# Designing a minibinder against RsfS

The target is the ribosomal silencing factor RsfS from Spirochaetota.

Target sequence: MGGTVLDSKAFAYQSAEILAQHKALNVLVMDVHEIAGWADYFVLATSTSSTHMRGLQKHIEEFLDSEKIDLLNRPEVTDDQCWLLMDAQDVIINIMSAEAREFYDLESLWFNAPRFAVTFRGNGI

Starting binder sequence: MSEEERRIREAEREAEEIIRALEEEGPPWPRAMREYVRAAVYHERGIPLDKYPPSEYLIERRLRR

Here is the predicted structure of the unmutated complex.
């Protein structure tokens, strides 16, 4: 193994590949470095059950260990187990149920802040 | 109040409105998402995150443009 630290793009795409290999649905890598001041990439994937989500988490954690990548904080899992978030600083990995993913629409969230506010205010502007 | 302080206050107000709306209507979300919304609103409004981080969660990040 080389002594070079994995850059954020390679990390994001390799994480996405792992998720897809283990049957996550609708895997997406979003390049947000120009529209977010705090991260380079969001990785999104849909899990089909809490058990599937946990399996995906394990595979990503094994990858993080192998690359010596530290998370900013412990992984967060929501109380309903519909959203697992792993914050690796430059790359944010999100494994979500289809329902949570549809509601929050993260694919559109970071595209335009005024649009984000309108989408989630509860009426059409 | 300075122009910078006014911009920050307006960004905080907008971020809190978005967060409240999502928490009232949506399924549970990770706590980190609140911090990401704050950062996104600051960034959209041109507030440099390295100089004016919206929370301690973001202070220890390697913040980049």
């Amino acid at each position: 193994m080389g002594g070079t630290v994995l850059d954020s793009k390679a990390f994001a795409y390799q994480s996405a590949e792992i998720l897809a290999q283990h049957k996550a649905l609708n895997v997406l890598v979003m390049d947000v470095h120009e529209i977010a001041g705090w991260a380079d990439y969001f990785v999104l994937a849909t899990s089909t059950s809490s058990t599937h989500m946990r399996g995906l988490q394990k595979h990503i954690e094994e990858f993080l260990d192998s690359e010596k990548i530290d998370l900013l904080n412990r992984p967060e899992v929501t109380d309903d187990q519909c959203w697992l978030l792993m914050d690796a600083q430059d790359v944010i990995i999100n494994i979500m149920s289809a329902e949570a993913r549809e509601f929050y629409d993260l694919e559109s969230l970071w595209f335009n802040a005024p649009r984000f506010a309108v989408t989630f205010r509860g009426n059409g502007i | 109040m300075s122009e910078e302080e006014r911009r920050i206050r307006e960004a905080e107000r907008e971020a809190e409105e978005i967060i409240r709306a999502l928490e009232e209507e949506g399924p549970p979300w990770p706590r980190a998402m609140r911090e990401y919304v704050r950062a996104a609103v600051y960034h959209e409004r041109g507030i440099p995150l390295d100089k004016y981080p919206p929370s301690e969660y973001l202070i220890e990040r390697r913040l980049r443009r």

Every structure and binding outcome described here is computed rather than measured.

## 1. Y52R

True or false: relative to the starting design, Y52R would favor binding to the target.

True, according to the prediction. The binder's loop residue Y52 has no steady target contact, whereas arginine hydrogen-bonds to the backbone of target I35. Its long side chain is well suited to reaching backbone carbonyls. The pose also shifts, rearranging contacts along binder helix 2, so the new bond may be only part of the reason. This variant becomes the working design.

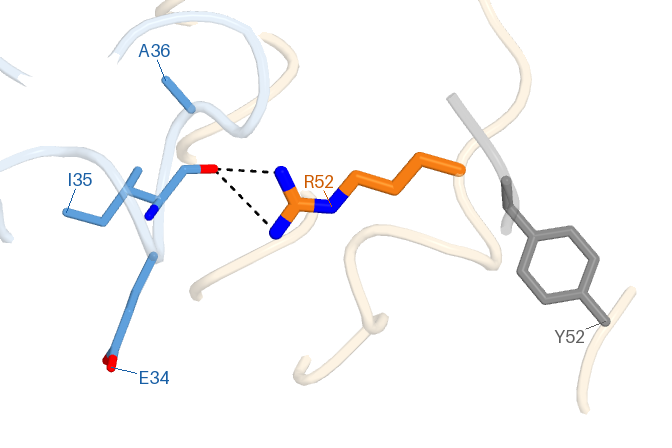
Y52R near target E34, I35 and A36, with the old binder laid onto the new pose, the old side chain gray, the new one orange and target residues blue. In every panel, a dashed line is a polar contact in that particular model; some don't hold up in repeat predictions, and the text doesn't count them.

## 2. W29M, M33I, A39S

Do W29M, M33I and A39S together help or harm binding?

They are predicted to help. Binder M29 keeps the tryptophan's contacts with target W83 and Y104, and binder I33 still rests against target F42, W83 and L85. In helix 2, serine at position 39 adds a hydrogen bond to target W38 and contact with target I35. Adding a hydroxyl while preserving hydrophobic contact may explain the gain, though no substitution is isolated. All three enter the working design.

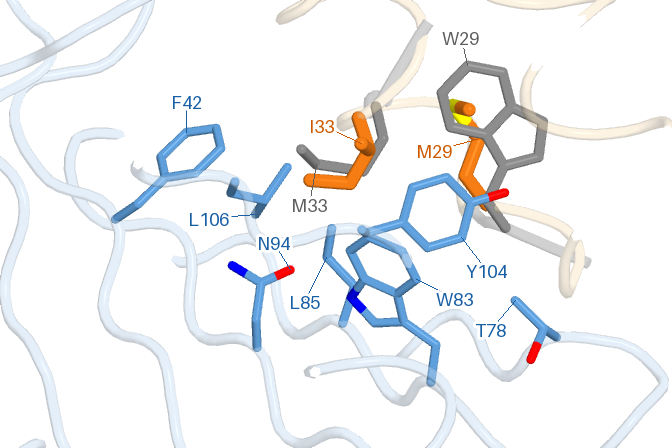
M33I and W29M among target F42, W83, L85 and Y104.

## 3. L22V, A40M, R64Q

Are L22V, A40M and R64Q likely to make the binder stickier?

No, it is predicted to be less sticky. In helix 1, the shorter valine reaches target Y104 but loses F103. Binder M40 meets target L109 instead of F111, and binder Q64 keeps only the hydrogen bond to target N73. Reduced contact with aromatic rings is a plausible cause. The working design stays.

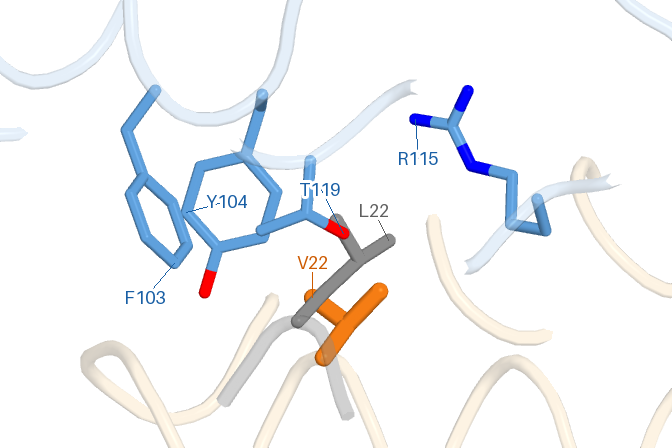
L22V beside target F103 and Y104.

## 4. R64K

True or false: relative to the working design, R64K would favor binding.

False; predicted binding is about the same. At the end of binder helix 3, lysine keeps the positive charge and the hydrogen bond to target N73, and also touches target L72. The two side chains appear interchangeable here, and the substitution is not kept.

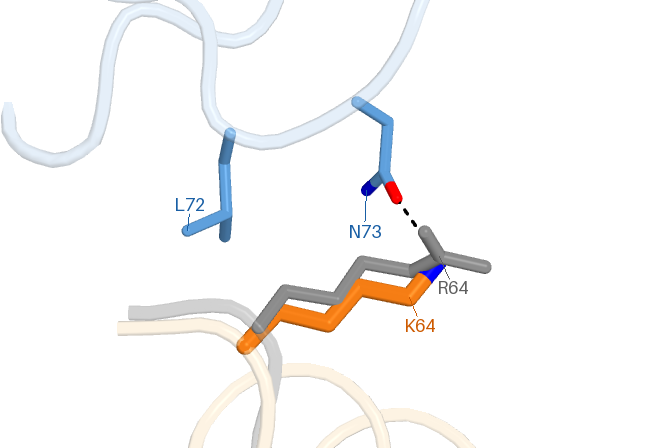
R64K beside target L72 and N73.

## 5. L22H, E25W, P28H, P30I

Do L22H, E25W, P28H and P30I help or harm binding?

They harm predicted binding greatly. In the working design, binder L22 and E25 lie against target F103, binder P28 meets target D80, and binder P30 sits among target E76, T78, W83 and L85. The variant cannot be placed reliably on the target, so its contacts are unknown. Removing two prolines may loosen the binder's loop, and histidine may be too polar to replace leucine. Nothing is carried forward.

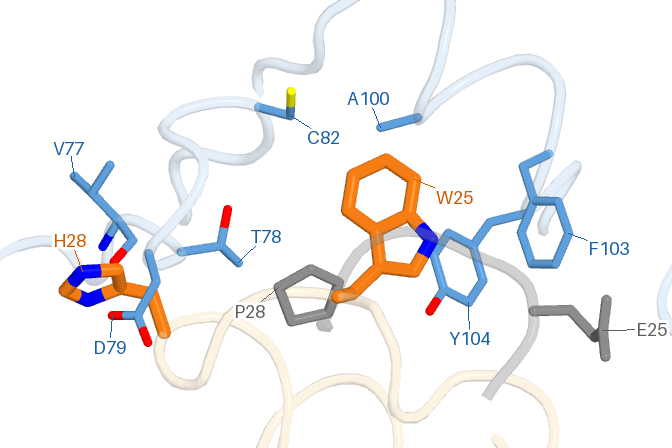
P28H and E25W, with the variant laid onto the earlier design's pose, near target T78, D79, F103 and Y104.

## 6. P30A, R31K, E35I

Are P30A, R31K and E35I likely to make the binder stickier?

No, it is expected to be far less sticky. Alanine at binder position 30 touches only target W83, giving up E76, T78 and L85, and binder I33 loses target F42 and L85. Binder K31 retains the backbone hydrogen bond to target E76, and binder I35 still meets target W38. Suspicion therefore falls on the missing proline ring, though P30A is not tested alone. The working design is unchanged.

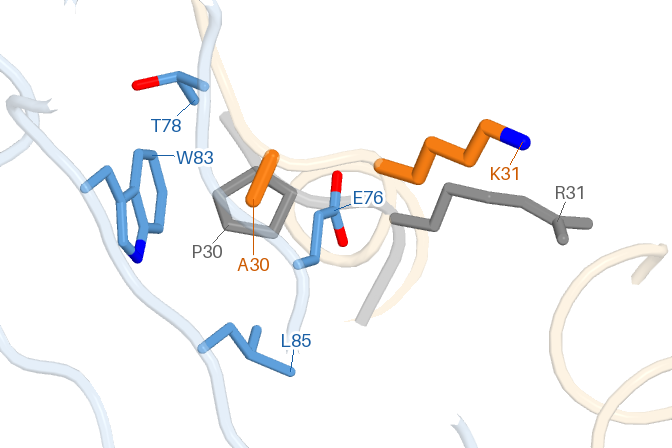
P30A and R31K with target E76, T78, W83 and L85.

## 7. L49A, D50E, P54L, R64K

True or false: combining L49A, D50E, P54L and R64K would favor binding.

False; modelled binding hardly changes. Binder L49 contacts target G37, which alanine only grazes. The binder's loop positions 50 and 54 have no lasting target contact before or after, and its K64 lies against target L72 and N73. These changes seem peripheral, and the variant is set aside.

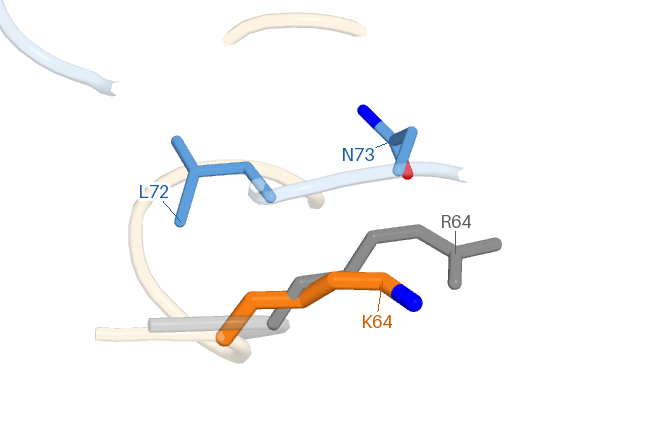
R64K in this variant, with target L72 and N73.

## 8. P28L, E35W, S39M, A40W

Do P28L, E35W, S39M and A40W help or harm binding?

They harm it by a large margin in the prediction. Binder L28 gains contacts along target T78 to D80, binder W35 stays against target W38, and binder W40 meets target I35 instead of F111. Methionine at position 39 loses the serine's hydrogen bond to target W38. The contacts alone do not explain so large a drop, but bulky residues may crowd this face of helix 2. None is kept.

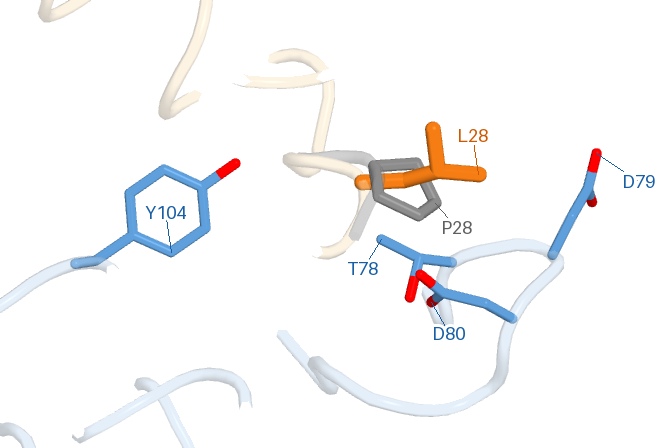
P28L beside target T78, D79 and D80.

## 9. R31S, I33V, E35L

Are R31S, I33V and E35L likely to make the binder stickier?

No, its computed binding is much weaker. Binder S31 adds a hydrogen bond to target E76, and binder L35 maintains contact with target W38. Valine at position 33, however, reaches only target W83, losing F42 and L85. It is one carbon smaller than isoleucine and probably underfills this hydrophobic patch, although the other substitutions may contribute. The working design stands.

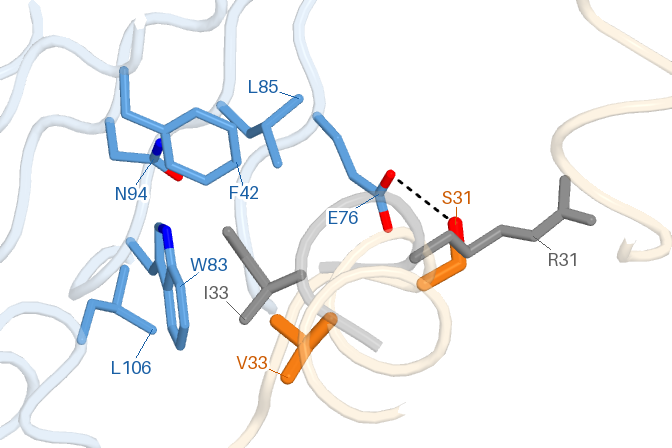
I33V and R31S with target F42, E76, W83 and L85.

## 10. E14R, L49A, D50E, R64K

True or false: E14R, L49A, D50E and R64K together would favor binding.

True; predicted binding improves. In helix 1, binder E14 has no stable partner on the target, but arginine extends to target V118. Binder A49 only brushes the target, E50 stays clear of it, and K64 contacts target L72 instead of N73. Those three substitutions bring no gain alongside P54L in variant 7, which suggests that E14R makes the difference. All four join the working design.

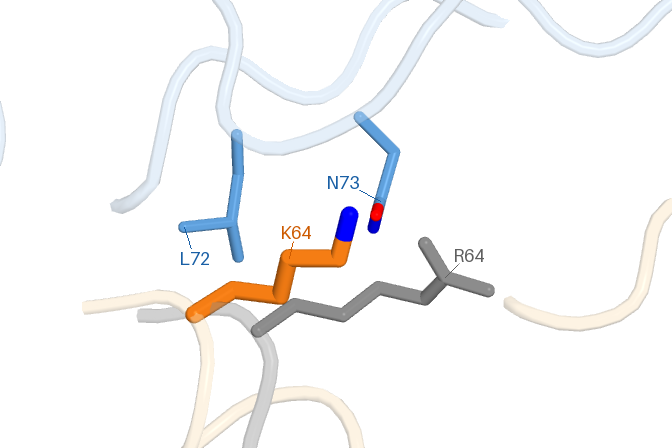
R64K near target L72 and N73.

## 11. E25T, E44Q, R61E, K64A

Do E25T, E44Q, R61E and K64A help or harm binding?

They are predicted to harm it. In helix 3, binder R61 forms a salt bridge with target D87 and hydrogen-bonds to the backbone of target W38 and Q89. Glutamate has the opposite charge and is left with a hydrogen bond to target N73. Binder A64 loses target L72, binder T25 scarcely reaches target F103, and binder Q44 adds target A113. The charge reversal seems the likeliest cause, and the variant is dropped.

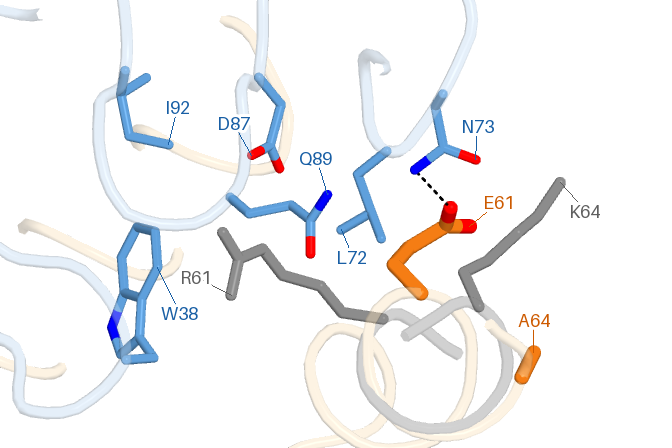
R61E and K64A with target W38, L72, N73, D87 and Q89.

## 12. P27Y

Is P27Y likely to make the binder stickier?

No, it is predicted to be far less sticky. The binder's loop residue P27 nestles against target A100, F103 and Y104. Tyrosine exchanges target A100 for E99 and keeps the backbone hydrogen bond to target Y104, while binder R14 loses target V118. These modest changes do not readily explain the large penalty; proline's compact, rigid ring may be needed to shape the loop. P27 stays.

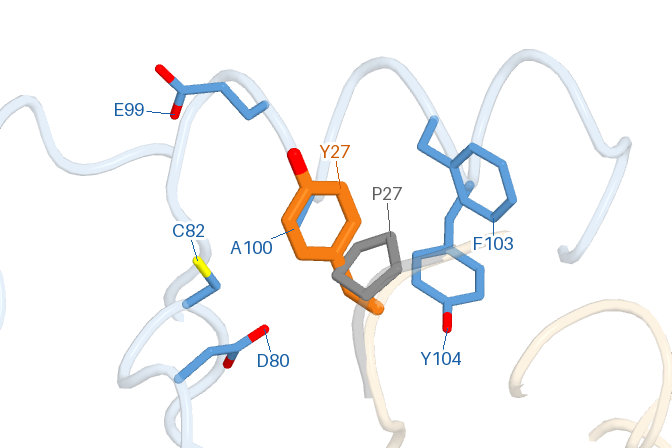
P27Y beside target E99, A100, F103 and Y104.

## 13. L22V, I33L, E44H, R61E

True or false: relative to the working design, L22V, I33L, E44H and R61E would favor binding.

False; they strongly disfavor it in the model. The pose shifts, binder V22 loses target F103 and F120, and binder L33 loses target F42 and L106. Binder E61 again gives up the salt bridge to target D87. Binder H44 gains a hydrogen bond to the backbone of target L109 and contact with F111, apparently too little to offset losses on all three helices. The working design is retained.

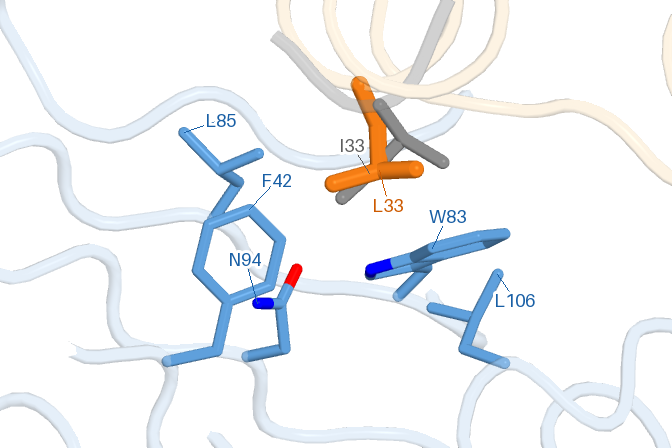
I33L among target F42, W83, L85 and L106.

## 14. E25N

Does E25N help or harm binding?

Neither, really, as far as the prediction goes. In helix 1, binder E25 touches target F103, whereas asparagine touches target F116. The glutamate forms no salt bridge with the target, which may be why its charge is dispensable. The working design keeps E25.

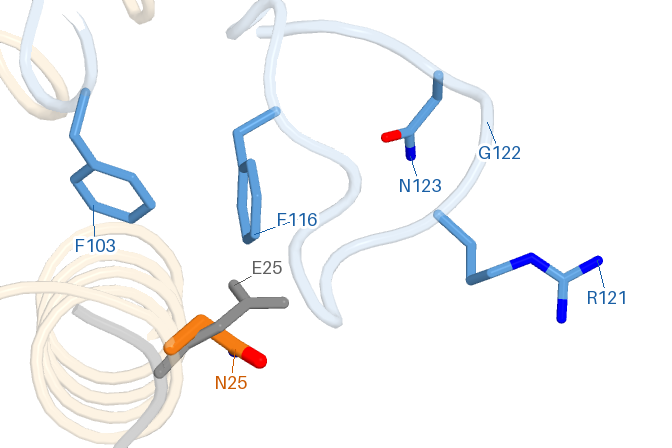
E25N near target F103 and F116.

## 15. R14E, P27A, P28E, M29L

Are R14E, P27A, P28E and M29L likely to make the binder stickier?

No, weaker binding is expected. Binder E14 loses target V118. In the binder's loop, A27 keeps its backbone hydrogen bond to target Y104 but rests against target T78 and D80 instead of the aromatic rings. Binder E28 only skims target T78, perhaps repelled by target D80, and binder L29 loses target W83. Any of these losses could matter, and none of the substitutions is kept.

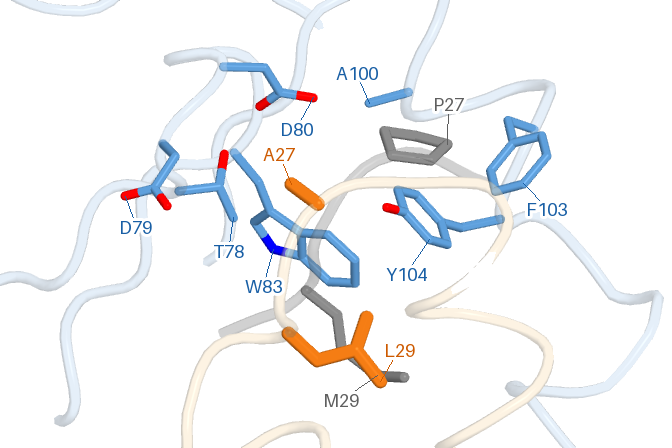
P27A and M29L with target T78, D80, W83, F103 and Y104.

## 16. L22F

True or false: L22F would favor binding to the target.

False; it is predicted to disfavor binding sharply. Binder L22 fits against target F103, Y104 and F120, and phenylalanine loses F120. Elsewhere, binder R14, P27 and P28 lose target V118, F103 and D80, respectively. The larger, flat ring probably disturbs the seating of helix 1 and the following loop, so hydrophobicity alone seems insufficient. L22 stays.

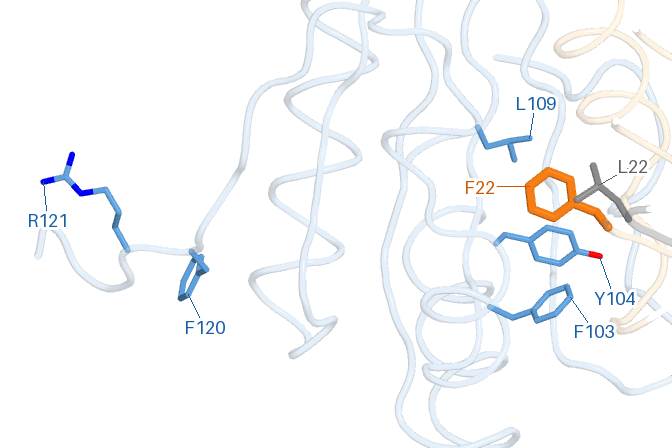
L22F beside target F103, Y104 and F120.

## What RsfS wants from a binder

The best design overall is variant 10, carrying E14R, W29M, M33I, A39S, L49A, D50E, Y52R and R64K. Its predicted binding is far better than the starting design's, and its interface is modelled with confidence.

Final sequence: MSEEERRIREAERRAEEIIRALEEEGPPMPRAIREYVRSAVYHERGIPAEKRPPSEYLIERRLKR

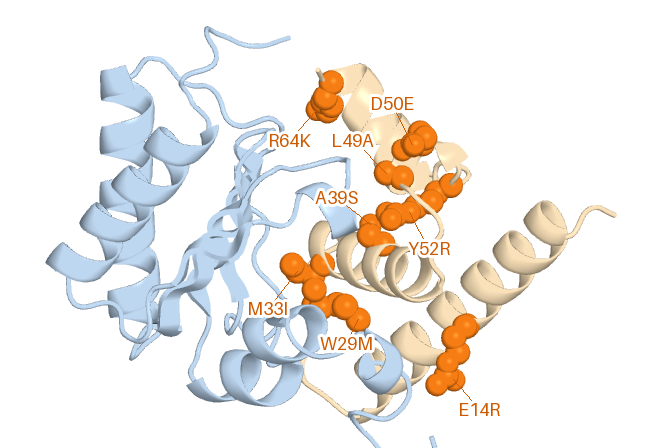
The whole final complex, with the target pale blue, the binder pale orange and side chains that differ from the start as orange spheres.

The predictions favor closely fitting hydrophobic side chains. The clearest cases, each tested alone, are binder L22 and P27 against target F103 and Y104. Combined substitutions also support binder M29, P30 and I33 around target W83, with the latter two covering target L85. Binder Y36 lies against target V32, I35, A36 and F42, but is never varied.

Around this core, the predictions favor arginine at binder position 52 to bond with the target backbone. With less direct evidence, they favor arginine at 61 to pair with target D87, arginine at 14 to reach target V118, and a small serine at 39 to bond with target W38. Binder positions 49, 50 and 54 tolerate the changes tried, as do 25 for asparagine and 64 for lysine.

The predictions argue against aromatic residues at binder positions 22 and 27. They also disfavor combinations that strip the prolines from positions 27 to 30, shorten 22 or 33, add bulk at 39 and 40, or reverse the charge at 61.